Side-chain substitutions in a minibinder directed at a Mur ligase domain

The target is a Mur ligase C-terminal domain-containing protein from unclassified Planctomycetota.

Target sequence: MIVLDYAHTVDSMRSLKHALFENFKFNRLILILGFSQDKDLDNILKEVATVGDSIIVTRSKNPRAALPEDLCQRIEKLCYKQPVIFDNTLDAVIEAKRIATKNDLICITGSAYVAGEAMQVLKAI

Starting minibinder: QTLFDLDDAEAVRWLRELGEELIELRRQDPNAPGLWRIRHYPGAPDSDDPLNPPFRFMVIYEENQ

Here is the predicted structure of the unmutated complex.
């Protein structure tokens, strides 16, 4: 099961996180994260990355997208986790599907751009 | 098609419309590899933030298993 969302604030990420754990049964949460660089990245990542069992950082083609390497560095410092880095949504989606079992939940969030690009990828493959 | 630099509200609207389109395409093709759904969930109650309203949506994709 794959969830696509657009949460990109601390409050919206709390709402998404609550909805995922209330409404879905899963063994592992696999996160695909991509954000615009103008967001409150440290506080958002503290909220969401801590609950990810596997974390993939990526970006959309949007010019305002934060660099995945920067997202990775922030997650390492704040959450002591080692994300996998991809510079595009296609490779991020392929990797998440490769590592997921039938009991895992994949959640793609951080911007509507990443979510929308991921939906187009899922349609095409 | 998604090369435009949409503002955040426009991008959320685009995401909603894409989800609705994929639901309709799946309804028309029973051999499609997966099922698309839109699910509403509570946002921030009493929020003044137009990007975190009291009711939010997510798009769900389930591949055939």
């Amino acid at each position: 099961m794959i969830v696509l969302d657009y949460a990109h604030t601390v409050d919206s990420m709390r709402s998404l996180k609550h909805a995922l754990f209330e409404n879905f049964k899963f063994n592992r949460l696999i996160l695909i994260l991509g954000f615009s660089q103008d967001k409150d990245l440290d506080n958002i990542l503290k909220e969401v990355a801590t609950v990810g069992d596997s974390i993939i950082v990526t970006r959309s083609k949007n010019p305002r997208a934060a660099l995945p390497e920067d997202l990775c560095q922030r997650i390492e410092k704040l959450c002591y986790k080692q994300p996998v880095i991809f510079d595009n949504t296609l490779d991020a989606v392929i990797e998440a599907k490769r590592i997921a079992t039938k009991n895992d939940l994949i959640c793609i969030t951080g911007s509507a751009y990443v979510a929308g690009e991921a939906m187009q990828v899922l349609k095409a493959i | 098609q998604t090369l435009f630099d949409l503002d955040d509200a426009e991008a959320v609207r685009w995401l909603r419309e894409l989800g609705e389109e994929l639901i309709e395409l799946r309804r028309q093709d029973p051999n499609a590899p997966g099922l698309w759904r839109i699910r509403h969930y509570p946002g921030a109650p009493d929020s003044d933030d137009p990007l975190n309203p009291p009711f939010r949506f997510m798009v769900i994709y389930e591949e055939n298993q």

All structures and binding effects described here are computed predictions, and none has been measured.

The first candidate changes D to E at position 5, a binder loop residue with no consistent target contact. The substitution is predicted to be tolerated, without gain. The longer glutamate finds no partner either, so the starting sequence remains the working design.

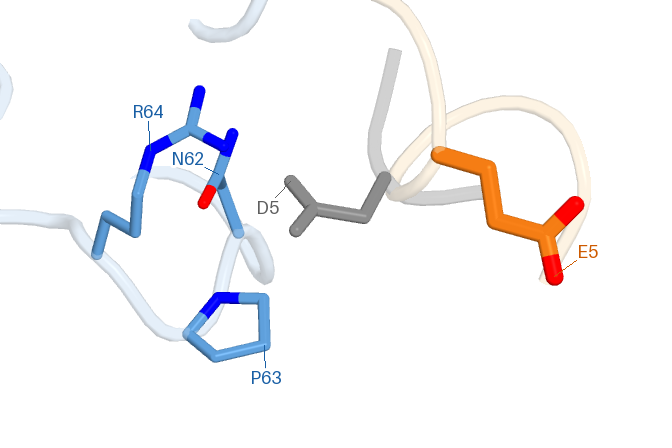
D to E at position 5 near target N62, P63 and R64, with the old side chain gray, the new one orange and target residues blue. Throughout, dashed lines are the polar contacts of just the one model drawn; the discussion ignores those that don't recur across predictions.

V to I at position 59 alters the binder's second strand, where valine forms a backbone hydrogen bond with target L4 and rests against L4 and M119. Predicted binding is unchanged. Isoleucine, also a β-branched residue suited to strands, reproduces these contacts, and valine is retained.

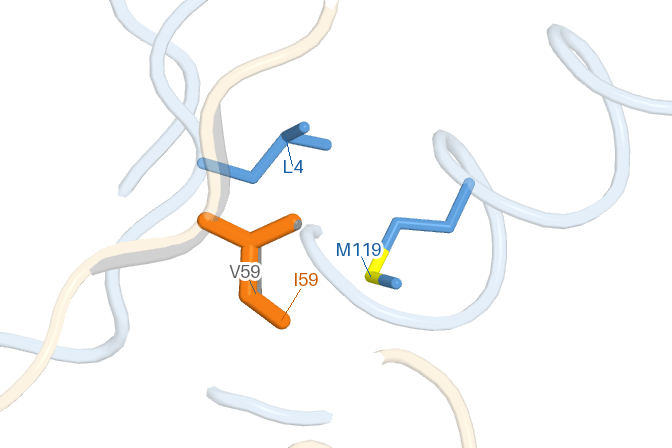
V to I at position 59, with target L4 and M119.

The next candidate combines D to G at position 5, D to N at 8, R to Y at 56 and F to L at 57. Binder D5 has no partner, D8 forms a salt bridge with target K39, R56 pairs with target D5 and lies against Y6 and S12, and F57 also meets Y6. The candidate is a far poorer predicted binder and is discarded. G5 gains a backbone hydrogen bond to target H8, but both salt bridges disappear, Y56 meets only S12 and S15, and L57 merely grazes D5 and Y6. Losing charge pairing together with cover for Y6 may explain the result, although no substitution is isolated.

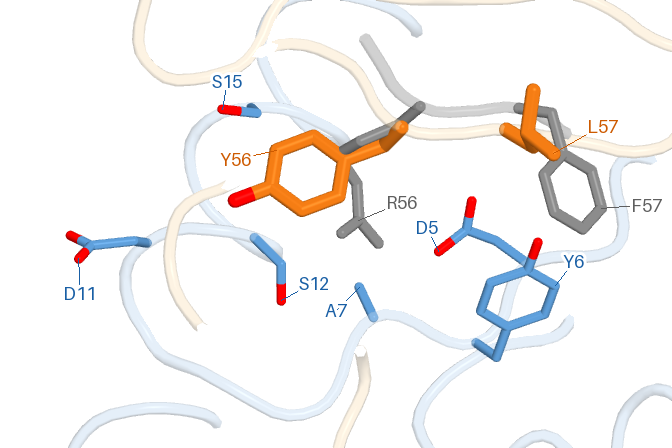
R to Y at position 56 and F to L at 57, with target D5, Y6, S12 and S15.

E to A at position 21 is tried with F to L at 57, M to F at 58 and V to F at 59. E21, in the binder's helix, brushes target K123, while the strand residues contact Y6 (F57), V3 and F24 (M58), and L4 and M119 (V59). The set is predicted to be severely damaging and is dropped. No reliable bound arrangement emerges, so new contacts cannot be assigned. Bulky neighboring rings may crowd the strand pairing, but this is conjecture.

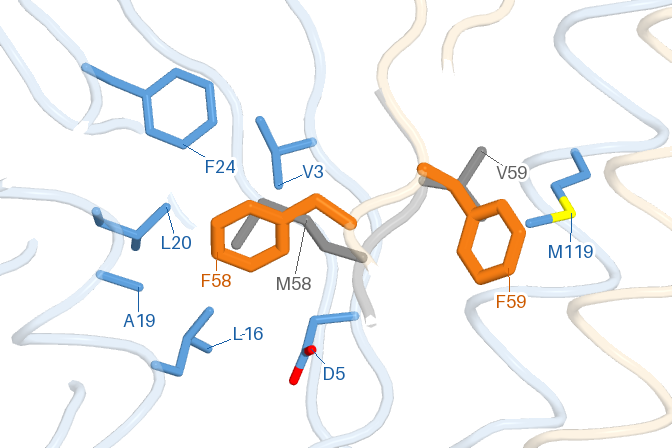
M to F at position 58 and V to F at 59, with target V3, L16, F24 and M119.

L to M at position 6 concerns a loop residue whose backbone hydrogen-bonds to target Y113. The candidate is predicted to bind about as well as the working design. Methionine keeps the bond, which needs no particular side chain, and adds contact with Y113 to no evident benefit. Leucine stays.

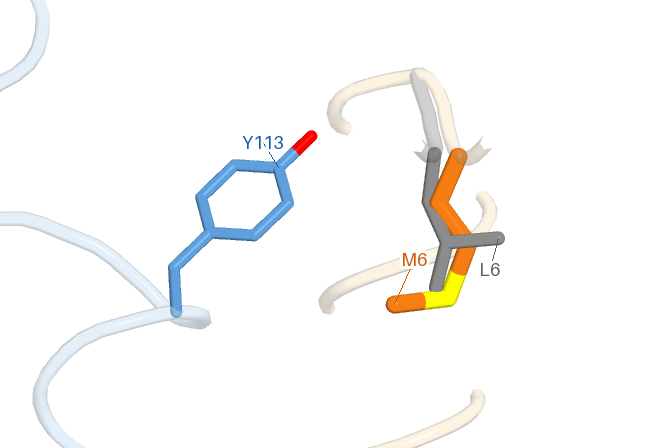
L to M at position 6, with target Y113.

E to R at position 63 reverses the charge of a residue near the binder's C terminus that forms a salt bridge with target K97. The reversal is predicted to be neutral and is not adopted. Arginine places a positive charge beside the lysine, so the lack of a penalty suggests that this peripheral pair contributes little.

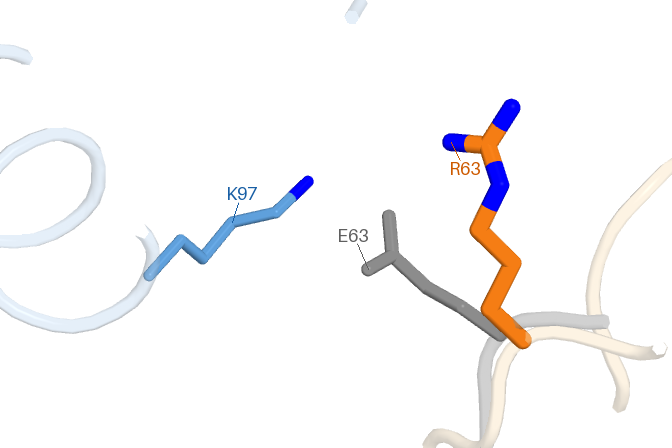
E to R at position 63, with target K97.

V to A at position 12 shortens a helix residue lying against target Y6. This is predicted to be tolerated, and the working design stands. Alanine still reaches Y6, with only minor rearrangements elsewhere, so a small side chain appears sufficient.

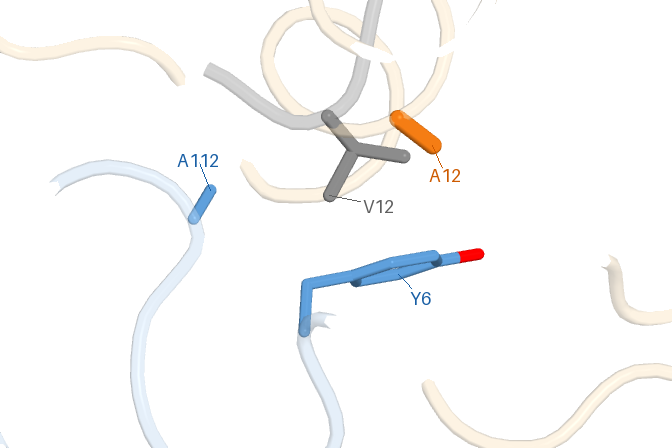
V to A at position 12, with target Y6 and A112.

L to T at position 18 replaces a helix residue in contact with target G116 and M119. Predicted binding neither improves nor declines, and leucine is kept. Threonine touches only M119, while binder L3 reaches G116 and E117 and the backbone of binder D7 bonds to Y113. These additions may offset the loss, or the leucine may simply matter little.

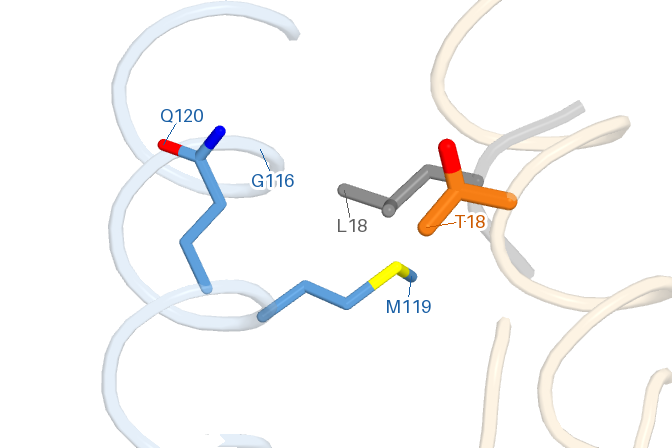
L to T at position 18, with target G116, M119 and Q120.

M to D at position 58 introduces a charge where the binder's strand meets target V3 and F24. The substitution is predicted to be tolerated but is not carried forward. Aspartate keeps V3, loses F24 and approaches the like-charged target D5. Binder R39 now covers F24 and I60 reaches V3, which may compensate for the unpromising chemistry.

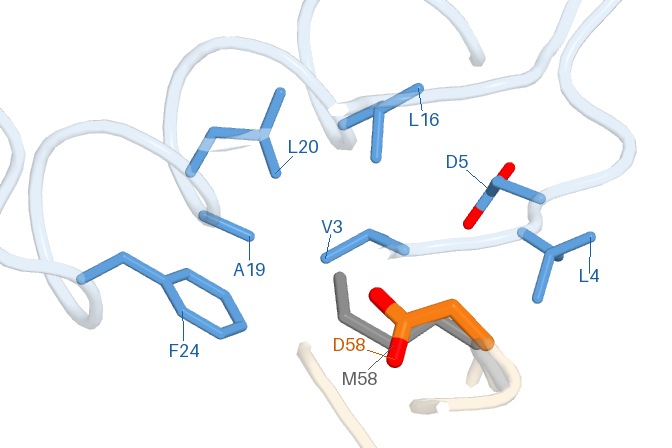
M to D at position 58, with target V3, D5 and F24.

Another candidate carries L to N at position 6, D to N at 8, L to S at 15 and L to I at 22. L6 bonds to target Y113, D8 pairs with K39, L15 nestles among Y6, A112, A115 and M119, and L22 meets M119 and K123. It is predicted to bind much worse and is rejected. N6 loses the Y113 bond, N8 trades its salt bridge for a hydrogen bond to H8, S15 scarcely reaches Y6, and I22 retains only M119. Binder A11, V12 and L18 also lose contacts. Vacating the hydrophobic site at position 15 plausibly loosens the helix, though the other substitutions may contribute.

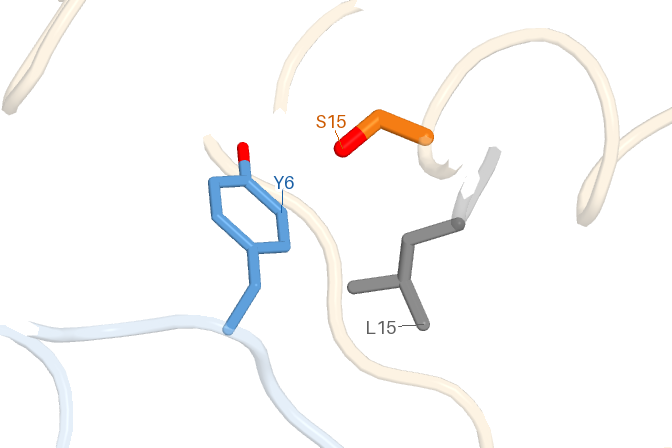
L to S at position 15, with target Y6 and the old binder superimposed on the new pose.

Q to K at position 1 is combined with L to H at 15, R to L at 39 and R to Y at 56. Q1 is unengaged, L15 occupies the site between target Y6 and M119, R39 hydrogen-bonds to N23, and R56 pairs with target D5. The combination leaves predicted binding essentially level and is not retained. K1 stays free, H15 largely fills the site and bonds to the backbone of target L4, L39 leans on N23, and Y56 covers Y6, S12 and S15. Binder D8 also gains a salt bridge to R64. A ring therefore seems acceptable at position 15, and the R56 salt bridge dispensable in this setting.

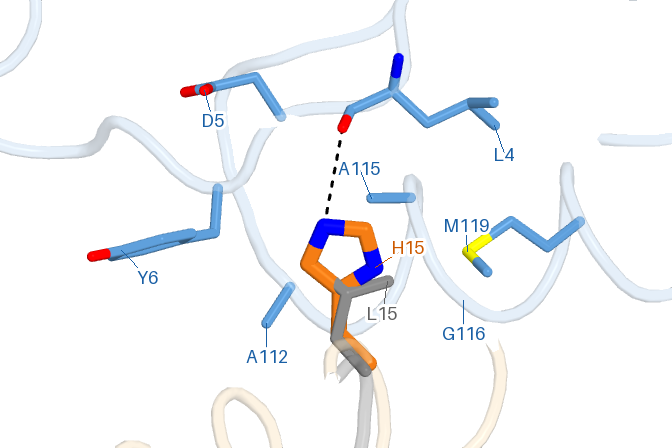
L to H at position 15, with target L4, Y6, A115 and M119.

F to E at position 4 changes a residue in the binder's N-terminal loop that has no lasting hold on the target. The substitution is predicted to improve binding, and this candidate becomes the working design. E4 lies against target K61 and makes a backbone hydrogen bond to N62. Nearby, binder L3 reaches G116, D7 bonds to Y113 and D8 pairs with R64. An acidic residue probably suits this basic target loop and helps settle the binder's N terminus.

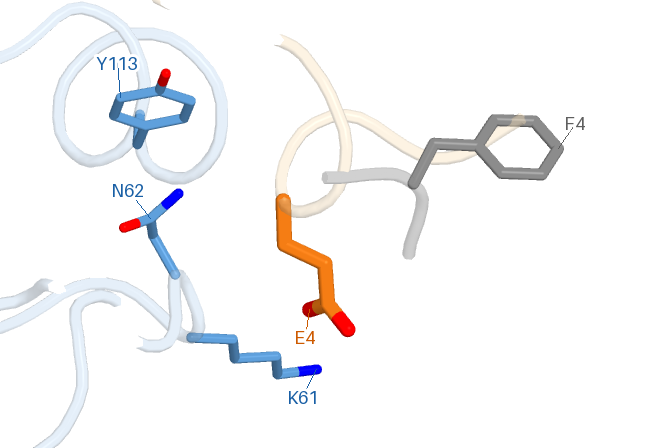
F to E at position 4, with target K61, N62 and Y113 and the old binder superimposed on the new pose.

R to K at position 27 exchanges a helix residue that does not engage the target. No effect on binding is predicted, and arginine remains. Lysine preserves the charge and likewise stays clear of the interface.

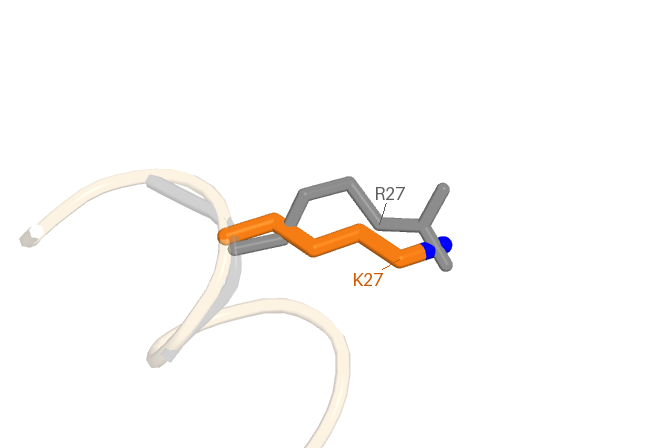
R to K at position 27, with no target residue close enough to be drawn.

I to G at position 60 removes a strand side chain resting against target M1 and F24. This is predicted to impair binding, so isoleucine is kept. Glycine only skims M1 and I2, and the distant contacts of binder L3 and E4 are also lost. The likely costs are reduced hydrophobic burial and a more flexible strand.

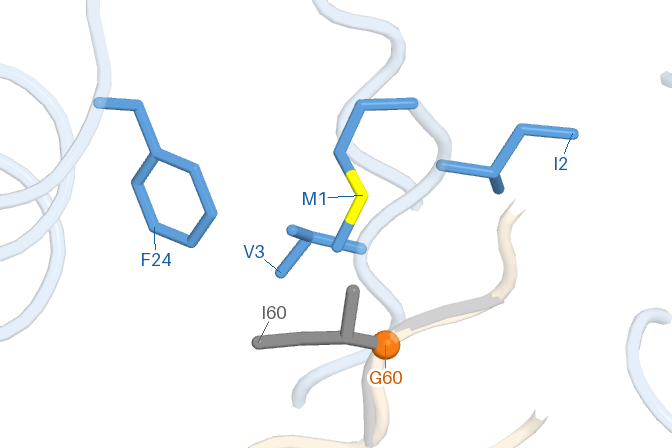
I to G at position 60, with target M1, I2, V3 and F24.

L to F at position 15 comes with L to M at 22, A to F at 32 and L to D at 51. In the working design, L15 contacts target Y6, A115 and M119, L22 touches K123, A32 is free, and L51 lies against H8. The candidate is a better predicted binder, and all of its substitutions enter the working design. F15 extends its reach to target L4 and D5, M22 spans M119 and K123, and F32 also meets K123. D51 hydrogen-bonds to H8 and touches T9, while binder N52 bonds to the backbone of D11. Fuller hydrophobic packing and a polar partner for H8 could both help, but their contributions cannot be separated.

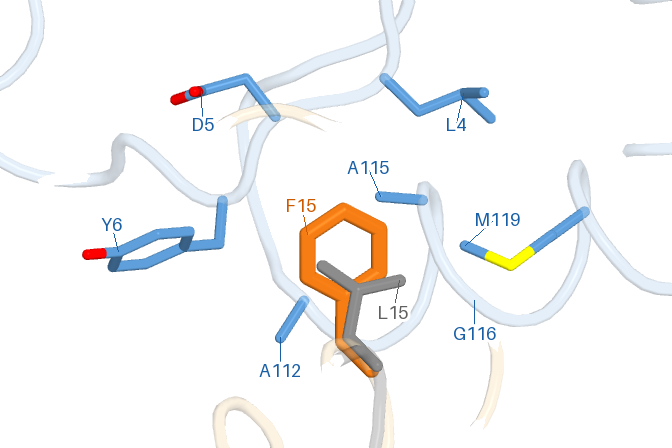
L to F at position 15, with target L4, D5, Y6, A115 and M119.

L to R at position 18 puts a charged side chain where leucine meets target G116, M119 and Q120. The substitution is predicted to be advantageous and joins the working design. Arginine only brushes M119 and Q120, so its own contacts do not explain the gain. Binder L3 returns to Y113 and G116, and the D8 backbone again bonds to Y113. An indirect effect is possible, although threonine at this position also drew in the N-terminal loop without predicted benefit.

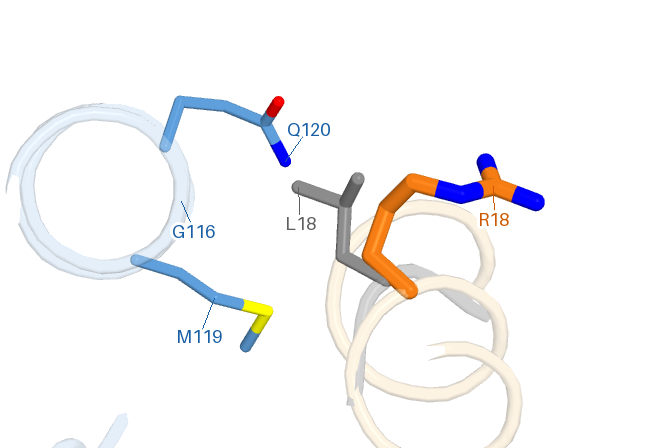
L to R at position 18, with target G116, M119 and Q120.

L to F at position 6 is paired with P to Q at 33, R to A at 39 and V to I at 59. L6 bonds to target Y113, P33 grazes L122 and K123, R39 hydrogen-bonds to N23, and V59 contacts L4 and M119. The candidate is predicted to bind worse and is set aside. F6 and I59 preserve the earlier contacts and Q33 remains marginal, but A39 loses N23, and binder D8 loses its links to R64 and Y113. These losses are plausible causes, though neither is isolated. Leucine at 39, which still touched N23, was tolerated in another combination.

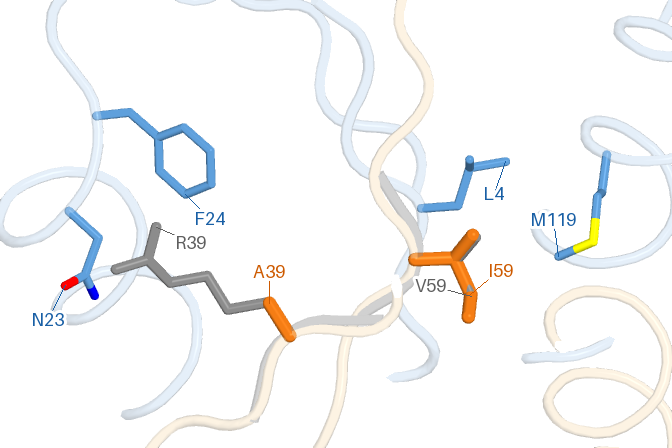
V to I at position 59 and R to A at 39, with target L4, N23, F24 and M119.

The best design thus carries E4, F15, R18, M22, F32 and D51. It has a confidently modelled interface and is predicted to bind far better than the starting minibinder.

Final sequence: QTLEDLDDAEAVRWFRERGEEMIELRRQDPNFPGLWRIRHYPGAPDSDDPDNPPFRFMVIYEENQ

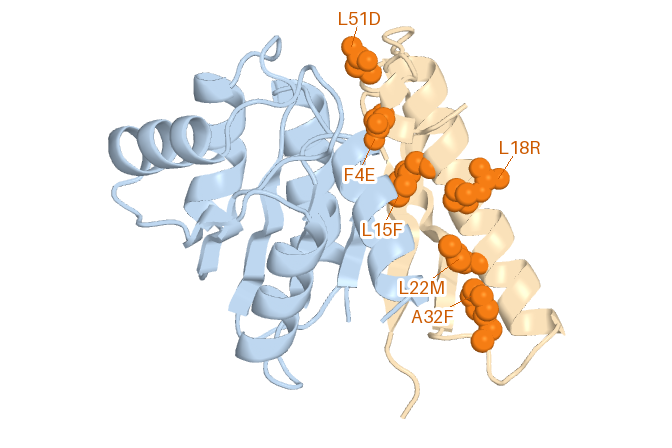
The final complex, with the target pale blue, the binder pale orange and side chains that differ from the start as orange spheres.

Against this target, the predictions favor a binder strand whose backbone at positions 59 and 61 pairs with target L4 and I2, with valine or isoleucine at 59 and a hydrophobic side chain at 60 covering M1 and F24. They also favor a large residue at 15 between target Y6 and M119, with phenylalanine in the best design. Binder F57 on Y6, and M22, F32 and W36 around M119, L122 and K123, extend this nonpolar surface. Binder Y41, which bonds to target D5, was never varied.

At the margins, the predictions favor acidic residues at 4 and 8 facing target K39, K61 and R64, and backbone bonds from the N-terminal loop to Y113. The best design also has a polar partner for H8 at 51 and a side chain at 39 long enough to reach N23. Arginine is preferred at 18 for unclear reasons, while positions 5, 12, 27, 58 and 63 accept the single substitutions tried. Glycine at 60 is the clearest thing to avoid. Serine at 15, asparagine at 8, alanine at 39, leucine at 57 and phenylalanines at 58 and 59 also warrant caution, although each appears only within a combination predicted to impair binding.